Side-chain substitutions in an antibody Fv modelled against ferrous iron transport protein A

The surface of ferrous iron transport protein A covered by this antibody Fv ran from the end of a helix, across an adjoining loop, to neighbouring strands and a turn bearing an arginine and a tyrosine. All structures and effects on binding described here came from computational prediction, and none from laboratory measurement.

Target sequence: MKNLREAKIGETVTVVKLRGEGAVKRRIMDMGLTKGATVYIRKVAPLGDPIEVTVRGYELSLRKADAELIDVE

Starting Fv: VH: QVQLLQSGAELVRPGASVTLSCKASGYTSTGSPRHWVKQTPVRGLDWIGAFLPYLGKQASNQKVKGRAILTADKSSSTAYMELRSLTSEDSAVYYCTRFLGGETRPVWGTGTTVTVSS VL: DVLMTQTPLSLPVSLGGQASISCRSSQSFPNKALLAQLEWYLQKPGQSPKLLIYKASNRFSGVPDRFSGSGSGTDFTLKISRVETEDLGVYYCFQSLRSQVTFGGGTKLEIK

Modelled complex:
């Protein structure tokens, strides 16, 4: 199963599920990274962290640790 | 149970500014983006932009760049849109919405009518 | 900028009849990205827009099965079988591919 950190620049993926618990999971969901949401990988920083994605017209910068909690297809 | 409560109708003169508010009720995270959408009979629905409270920044349609300032008040769960340098083309109904996509049910406010007339 | 062109602008139908609404994107994308972001909304008179279809063909919870979405590439269709009075209103397609968020111009469904 692939997570959002493993997605490549220019790829568009769909969120399958969120891992994690409590406040971290709630924050990720609040950003719009919920089941069925579409995410476009816009940029990845030189060290692979953070990754920049587009979700529903706005851009997010995600830490590697948060991206690893987001299963995608 | 979540509602987005929008401020009341506005009648303003050309050249002025207006600020619209959108308060979340029935508990929702203050971190969720609030989107703003303009509606006119001729053009239908036009996305204006969104404000991302956890990043403190906005995304905007290029057509309103520099005129629409989107913000939020973290303590009151209220989003704001200021429209500057109003013209008659800004007369419209303005919705705020939380529409995250996928299987999450969208929540739309009831809209605020702005009338720009001399 | 991605433009979404809806046709027709006005669609008169008979009760119990079938309606077909077209939405065309100005840009073609080589993967299924647009399909994943294509939605259909209905705004009934005096109400806020309501989601009918997400991901081009998925009916949202509570939407009757007489609504169906389809399409690929740049061309998408919403079909409504057995039209009822509660189906009247303005239909919008919607896309949020990348950082471009666009609604179609709307299609007013009305009874002949």
């Amino acid at each position: 199963m692939k997570n959002l950190r493993e997605a490549k620049i220019g790829e568009t993926v769909t969120v399958v599920k969120l891992r994690g618990e409590g406040a971290v999971k709630r924050r990720i969901m609040d950003m719009g990274l919920t089941k069925g949401a579409t995410v476009y990988i816009r940029k990845v920083a030189p060290l692979g962290d953070p990754i920049e994605v587009t979700v529903r017209g706005y851009e997010l910068s995600l830490r590697k640790a948060d991206a690893e909690l987001i299963d995608v297809e | 149970q979540v509602q987005l409560l929008q401020s009341g109708a506005e009648l303003v003169r050309p050249g002025a500014s207006v600020t619209l508010s959108c308060k979340a009720s029935g508990y929702t995270s203050t971190g969720s983006p609030r989107h703003w959408v303009k509606q006119t009979p001729v053009r239908g629905l036009d996305w204006i932009g969104a404000f991302l409270p956890y990043l403190g920044k906005q995304a905007s349609n290029q057509k309103v760049k520099g005129r629409a300032i989107l913000t939020a008040d973290k303590s009151s769960s209220t989003a704001y849109m200021e429209l500057r340098s109003l013209t008659s083309e800004d007369s419209a109904v303005y919705y705020c919405t939380r529409f995250l996509g996928g299987e999450t049910r969208p929540v739309w406010g009831t809209g605020t009518t702005v009338t720009v007339s001399s | 900028d991605v433009l979404m062109t809806q046709t027709p602008l006005s669609l008169p139908v008979s009760l119990g009849g079938q309606a077909s609404i077209s939405c065309r994107s100005s840009q073609s994308f080589p993967n299924k990205a647009l399909l994943a972001q294509l939605e259909w909304y209905l705004q009934k008179p005096g109400q806020s827009p309501k989601l009918l279809i997400y991901k081009a063909s998925n009916r949202f919870s509570g939407v009757p099965d007489r609504f169906s979405g389809s399409g690929s590439g740049t061309d998408f269709t919403l079909k409504i079988s057995r039209v009822e009075t509660e189906d009247l209103g303005v239909y919008y397609c919607f896309q949020s591919l990348r950082s471009q968020v666009t609604f179609g111009g709307g299609t007013k469904l009305e009874i002949k």

Numbering is sequential along each chain. Binder residues are marked VH or VL, and all others belong to the target. In the starting model, VH covered Asp30 and Met31 on the helix, Thr34 and Lys35 in the loop, and Tyr58. VL lay over Thr12, Thr38 and Tyr40, and both chains met at Arg56. Each mutant was made from the running best and compared with it.

VH Pro33Val, in CDR-H1, was predicted to improve binding. Proline had packed against Tyr58. Valine kept that contact, reached Met31 and formed a main-chain hydrogen bond with Asp30, while VH His35 settled against Arg56. Unlike proline, valine has a backbone NH to donate, which may have helped alongside its compact hydrophobic side chain. This mutant became the running best.

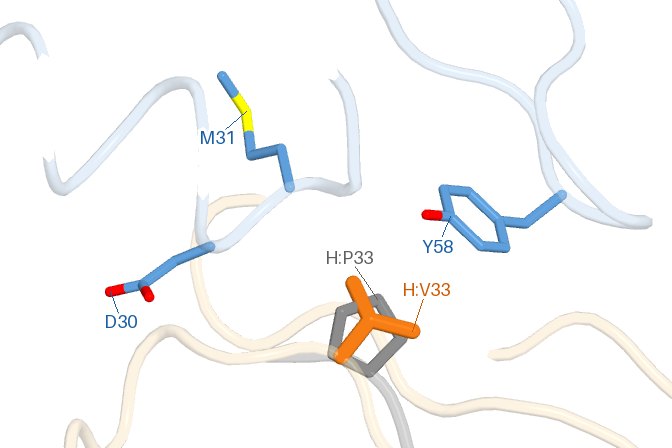
VH Pro33Val with target Asp30, Met31 and Tyr58, showing the old side chain in gray, the new one in orange and target residues in blue. Throughout, dashed lines are the polar contacts of just the one model drawn; only those that persist from model to model count as bonds in the text.

VL Gln37Glu, in CDR-L1, ranked about level with the running best and was not kept. Glutamate rested on Thr38 as glutamine had and added a hydrogen bond to it, and VL Ser96 gained one to Arg56. Hydrogen bonds were lost from VH Ser32 to Asp30, VL Ala36 to Thr38 and VL Tyr41 to Arg56, so gains and losses may have cancelled.

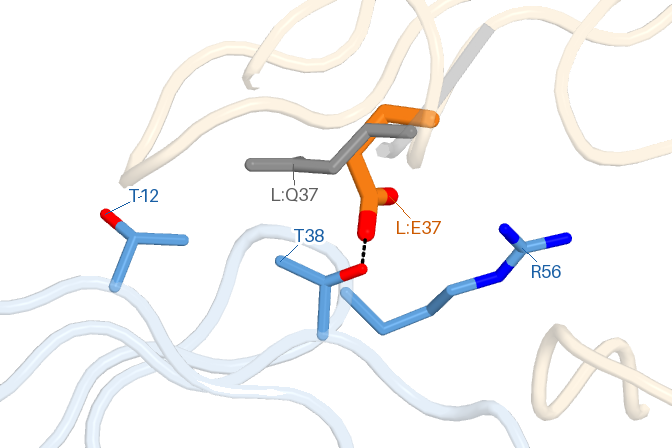
VL Gln37Glu with target Thr12, Thr38 and Arg56.

With VH Leu52Trp, in CDR-H2, the Fv was far less likely to bind, by the model. Leucine had fitted against Tyr58 and Leu60. The mutant could not be placed reliably on the target, so its contacts were unknown, but the large, rigid indole may have exceeded the available space.

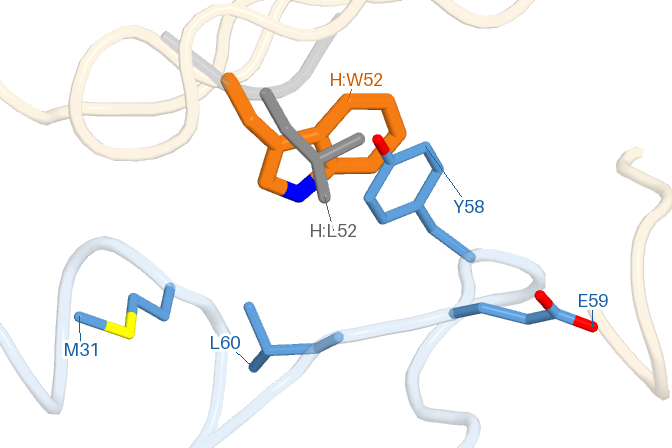
VH Leu52Trp with target Met31, Tyr58, Glu59 and Leu60.

VL Val101Gln, in CDR-L3, came out behind in the prediction. Valine had only grazed Arg56 and Gly57, whereas glutamine hydrogen-bonded to the Arg56 backbone, and VL Lys55 gained a bond to the Gly36 backbone. However, VH His35, Trp47 and Ala59 lost their packing on Arg56, Gly57 and Tyr58, respectively. The longer polar side chain probably disturbed the seating of this turn against VH.

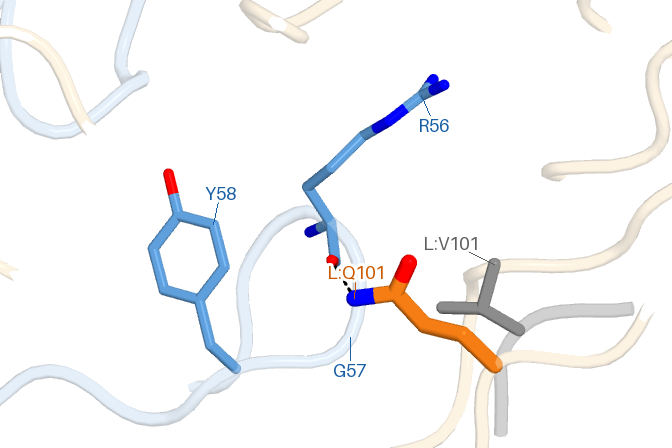
VL Val101Gln with target Arg56, Gly57 and Tyr58.

VH Leu52Phe was predicted to impair binding severely. As with tryptophan, the leucine contacts with Tyr58 and Leu60 gave way to an uncertain binding mode. The two results suggested that this hydrophobic site suited a branched aliphatic side chain better than an aromatic ring.

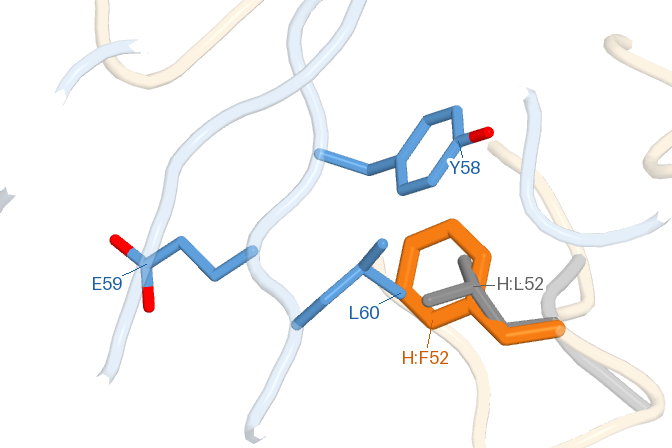
VH Leu52Phe with target Tyr58, Glu59 and Leu60.

VH Val33Thr ranked lower than the running best. Threonine retained the main-chain bond with Asp30 and the Tyr58 contact, and its hydroxyl bonded to the Asp30 backbone. Packing on Met31 disappeared, as did the bond from VL Ala36 to Thr38. Since the two side chains are nearly the same shape, the result pointed to a preference for a nonpolar group here.

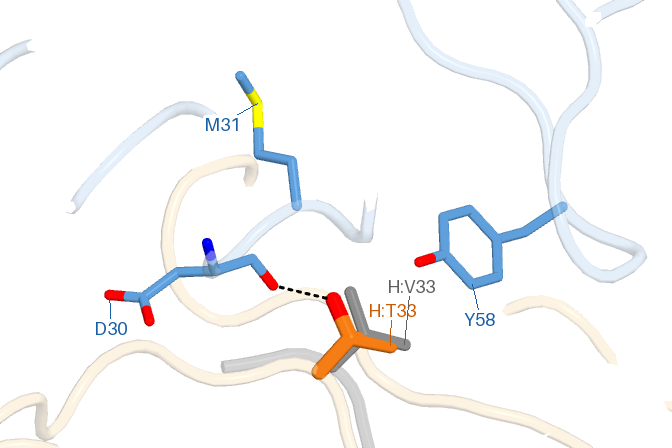
VH Val33Thr with target Asp30, Met31 and Tyr58.

VL Ala33Arg, in CDR-L1, left predicted binding essentially unchanged and was set aside. Alanine had touched only Thr12, while arginine extended along Thr12, Val13 and Glu73 and bonded to the Glu73 backbone. The added reach may have been offset by loss of VH His35 packing on Arg56 and of the bond from VL Ala36 to Thr38.

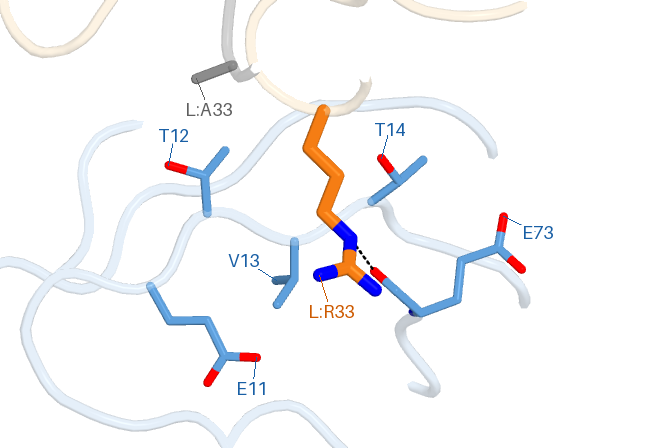
VL Ala33Arg with target Glu11, Thr12, Val13, Thr14 and Glu73.

VH Gly56Asp, in CDR-H2, came out ahead in the prediction. Neither glycine nor aspartate made a persistent contact with the target, and the only change noted elsewhere was loss of the hydrogen bond from VH Ser32 to Asp30. The contacts did not explain the gain, although an effect on loop conformation was possible. VH Asp56 joined VH Val33 in the running best.

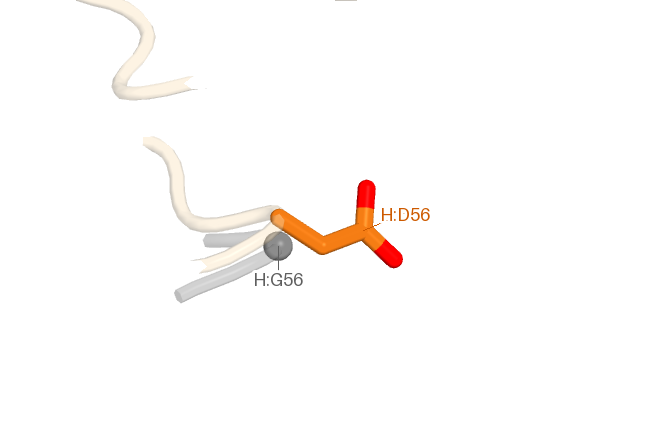
VH Gly56Asp, with no target residue near enough to be drawn.

VH Leu100Tyr, in CDR-H3, was expected to reduce affinity sharply. Leucine had lain against Gly32, whereas tyrosine left that contact and bonded to Arg56 through its backbone. New hydrogen bonds formed to Thr34, Thr38 and Gly57, but VH Val33 lost its bond with Asp30, VH Phe99 its bond to Arg56, and VH Trp47 its packing on Gly57. The ring apparently could not be accommodated without rearranging the interface.

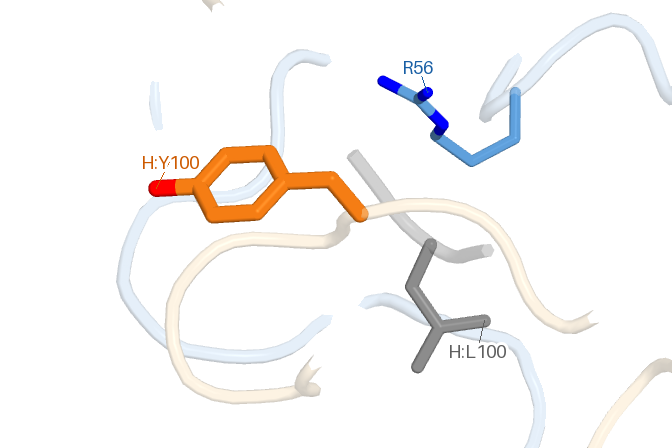
VH Leu100Tyr with target Arg56, the old binder superimposed on the new pose.

VH Ser32Arg, in CDR-H1, ranked far lower. Serine had made only marginal contact with Asp30, while arginine formed a salt bridge with it and packed on both Met29 and Asp30. Other contacts appeared at Met31, Thr34 and Arg56, but VH Trp47, Leu52 and Tyr54 came away from Gly57, Leu60 and Asp30, respectively. Making room for the long side chain seemed to cost more than the charge pair returned.

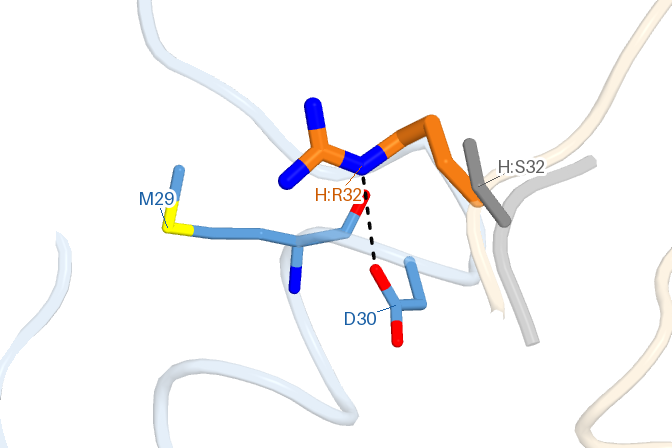
VH Ser32Arg with target Met29 and Asp30.

VH Tyr54Asn, in CDR-H2, was expected to enhance affinity. Tyrosine had leaned on Arg27 and Asp30, and the smaller asparagine hydrogen-bonded to Asp30 instead. VH Leu52 gained packing on Met31 and VH Leu100 on Thr34, although VH Leu52 and Leu55 left Leu60 and VL Arg98 lost a main-chain bond with Gly57. A short amide plausibly suited this charged part of the helix better than a bulky ring. The substitution was added to the running best.

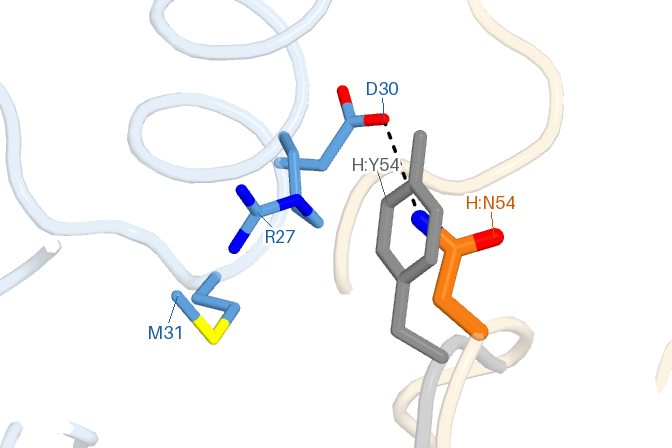
VH Tyr54Asn with target Arg27, Asp30 and Met31.

VH Thr104Phe, in CDR-H3, fell far behind in the prediction. The threonine hydrogen bond to Thr34 was replaced by ring packing on Met29 and Thr34. Despite gains at Asp30, Gly32 and Tyr58, VH Leu100 lost contact with Thr34, and the backbone bonds from VH Glu103 to Lys35 and VL Ala36 to Thr38 broke. A bulky nonpolar group probably disrupted the close pairing of CDR-H3 with the target loop.

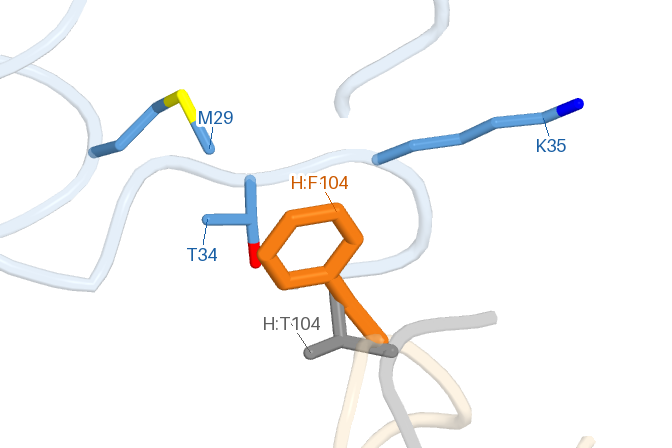
VH Thr104Phe with target Met29, Thr34 and Lys35.

VL Gln37Glu, repeated now that VH Asp56 and Asn54 were present, ranked lower. Where glutamine had simply packed on Thr38, glutamate also bonded to its side chain and backbone and formed a salt bridge with Arg56. VH His35 lost its packing on Arg56, VH Leu100 left Thr34, and VL Ala36 again lost its bond to Thr38. In both backgrounds, the new polar contacts appeared to come at the expense of existing ones.

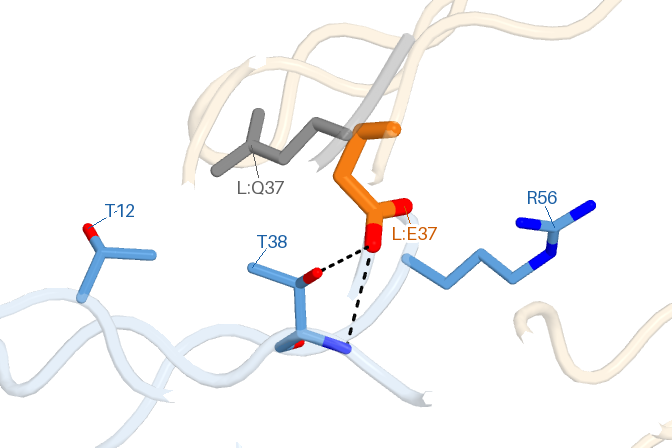
VL Gln37Glu with target Thr12, Thr38 and Arg56.

By the model, VH Val33Tyr made the Fv much less likely to bind. Tyrosine preserved the Asp30 main-chain bond and the Tyr58 packing of valine, and also reached Gly32 and Arg56. However, VH Trp47 separated from Gly57, and both VH Leu100 and Thr104 lost their hold on Thr34. The ring probably acted as a wedge, suggesting that this position needed to be compact as well as nonpolar.

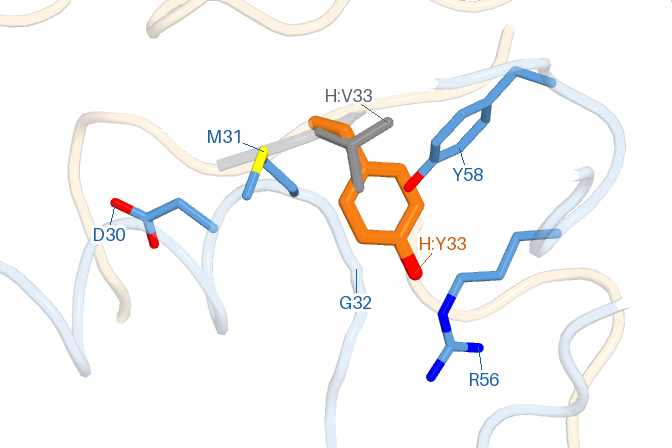
VH Val33Tyr with target Asp30, Met31, Gly32, Arg56 and Tyr58.

A second test of VH Ser32Arg, on the updated running best, was predicted to impair binding, though less severely than before. Arginine again replaced the glancing serine contact with an Asp30 salt bridge and packing on Met29 and Asp30. The backbone bond to Arg56 passed from VH Phe99 to Leu100, the Thr34 packing passed the other way, and VH Glu103 lost its main-chain bond with Lys35. In both tests, the salt bridge came with shifted contacts elsewhere, which may explain the penalty.

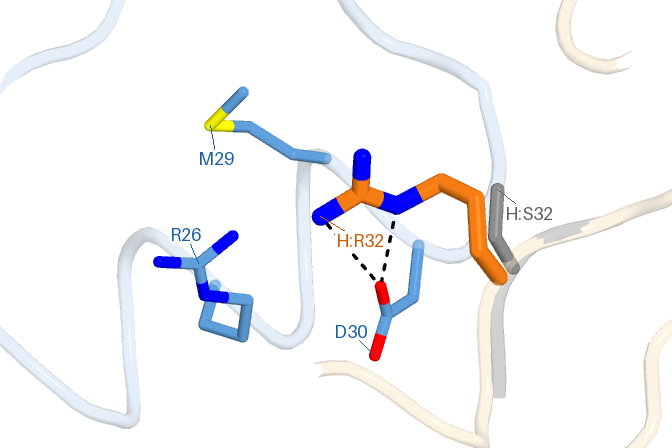
VH Ser32Arg with target Arg26, Met29 and Asp30.

VL Ala36Arg, in CDR-L1, had no clear effect on predicted affinity and was not retained. The backbone bond from alanine to Thr38 was exchanged for a side-chain bond to the Thr12 backbone, with no other changes noted. This looked like an even trade at a tolerant position.

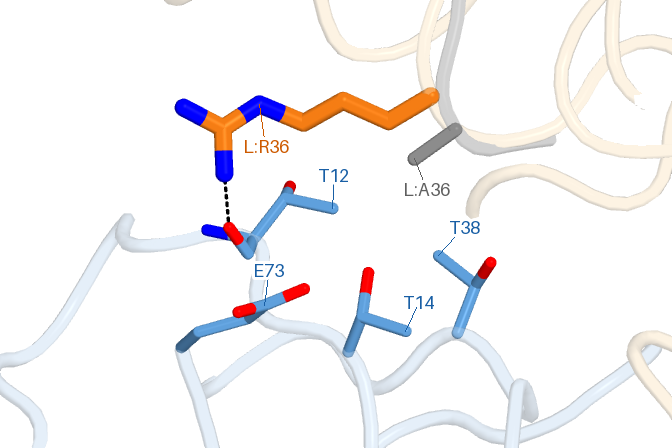
VL Ala36Arg with target Thr12, Thr14, Thr38 and Glu73.

VH Thr104Ser came out behind in the prediction. Although serine also carries a hydroxyl, it scarcely reached Thr34, and both the hydrogen bond and the VH Leu100 packing on that residue were lost. The threonine methyl group may have held the hydroxyl in position. Together with the phenylalanine mutant, this suggested that the site favored a small, branched hydrogen-bonding side chain.

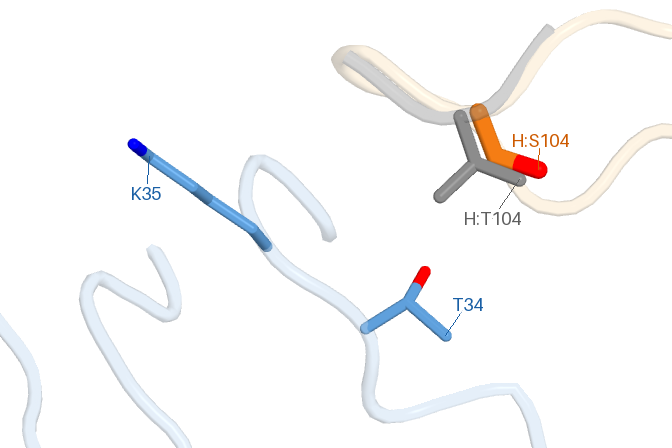
VH Thr104Ser with target Thr34 and Lys35.

The best design overall carried VH Pro33Val, Gly56Asp and Tyr54Asn, with VL unchanged. It ranked far higher than the starting Fv, and its interface was predicted with confidence.

Final Fv: VH: QVQLLQSGAELVRPGASVTLSCKASGYTSTGSVRHWVKQTPVRGLDWIGAFLPNLDKQASNQKVKGRAILTADKSSSTAYMELRSLTSEDSAVYYCTRFLGGETRPVWGTGTTVTVSS VL: DVLMTQTPLSLPVSLGGQASISCRSSQSFPNKALLAQLEWYLQKPGQSPKLLIYKASNRFSGVPDRFSGSGSGTDFTLKISRVETEDLGVYYCFQSLRSQVTFGGGTKLEIK

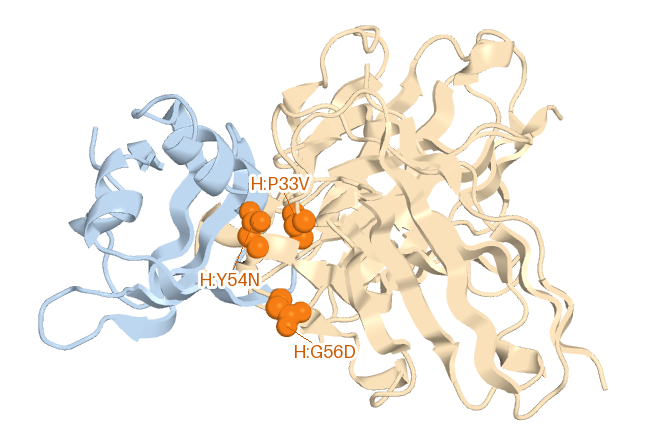
The final complex, with the target in pale blue, the binder in pale orange and side chains that differ from the start as orange spheres.

The predictions favored a binder that met the helix and Tyr58 with compact side chains. These were valine at VH 33, packing on Tyr58 with its backbone bonded to Asp30; leucine at VH 52, against Met31 and Tyr58; and asparagine at VH 54, bonded to Asp30. Along the Gly32 to Lys35 loop, the model preferred leucine at VH 100 and threonine at VH 104, beside the backbone bond and salt bridge from VH Glu103 to Lys35. Aspartate was favored over glycine at VH 56 for reasons the contacts did not reveal.

Arg56 was central to the modelled interface, held by a salt bridge from VL Glu39, hydrogen bonds from VL Tyr41 and the VH Phe99 backbone, and packing from VH His35, VH Phe99, VL Phe94 and VL Ser96, while VH Trp47 covered Gly57. These binder positions were not varied, so their importance was inferred from structure alone.

The predictions argued most strongly against aromatic rings at VH 33, 52, 100 and 104 and against arginine in place of the small serine at VH 32. They also disfavored threonine at VH 33, serine at VH 104 and glutamine in place of valine at VL 101. Arginine at VL 33 or 36 brought no benefit, and glutamate at VL 37 was neutral at best. Overall, the model favored small to medium side chains that preserved the fit around Asp30, Thr34 and the Arg56 to Tyr58 turn over added bulk or salt bridges that displaced it.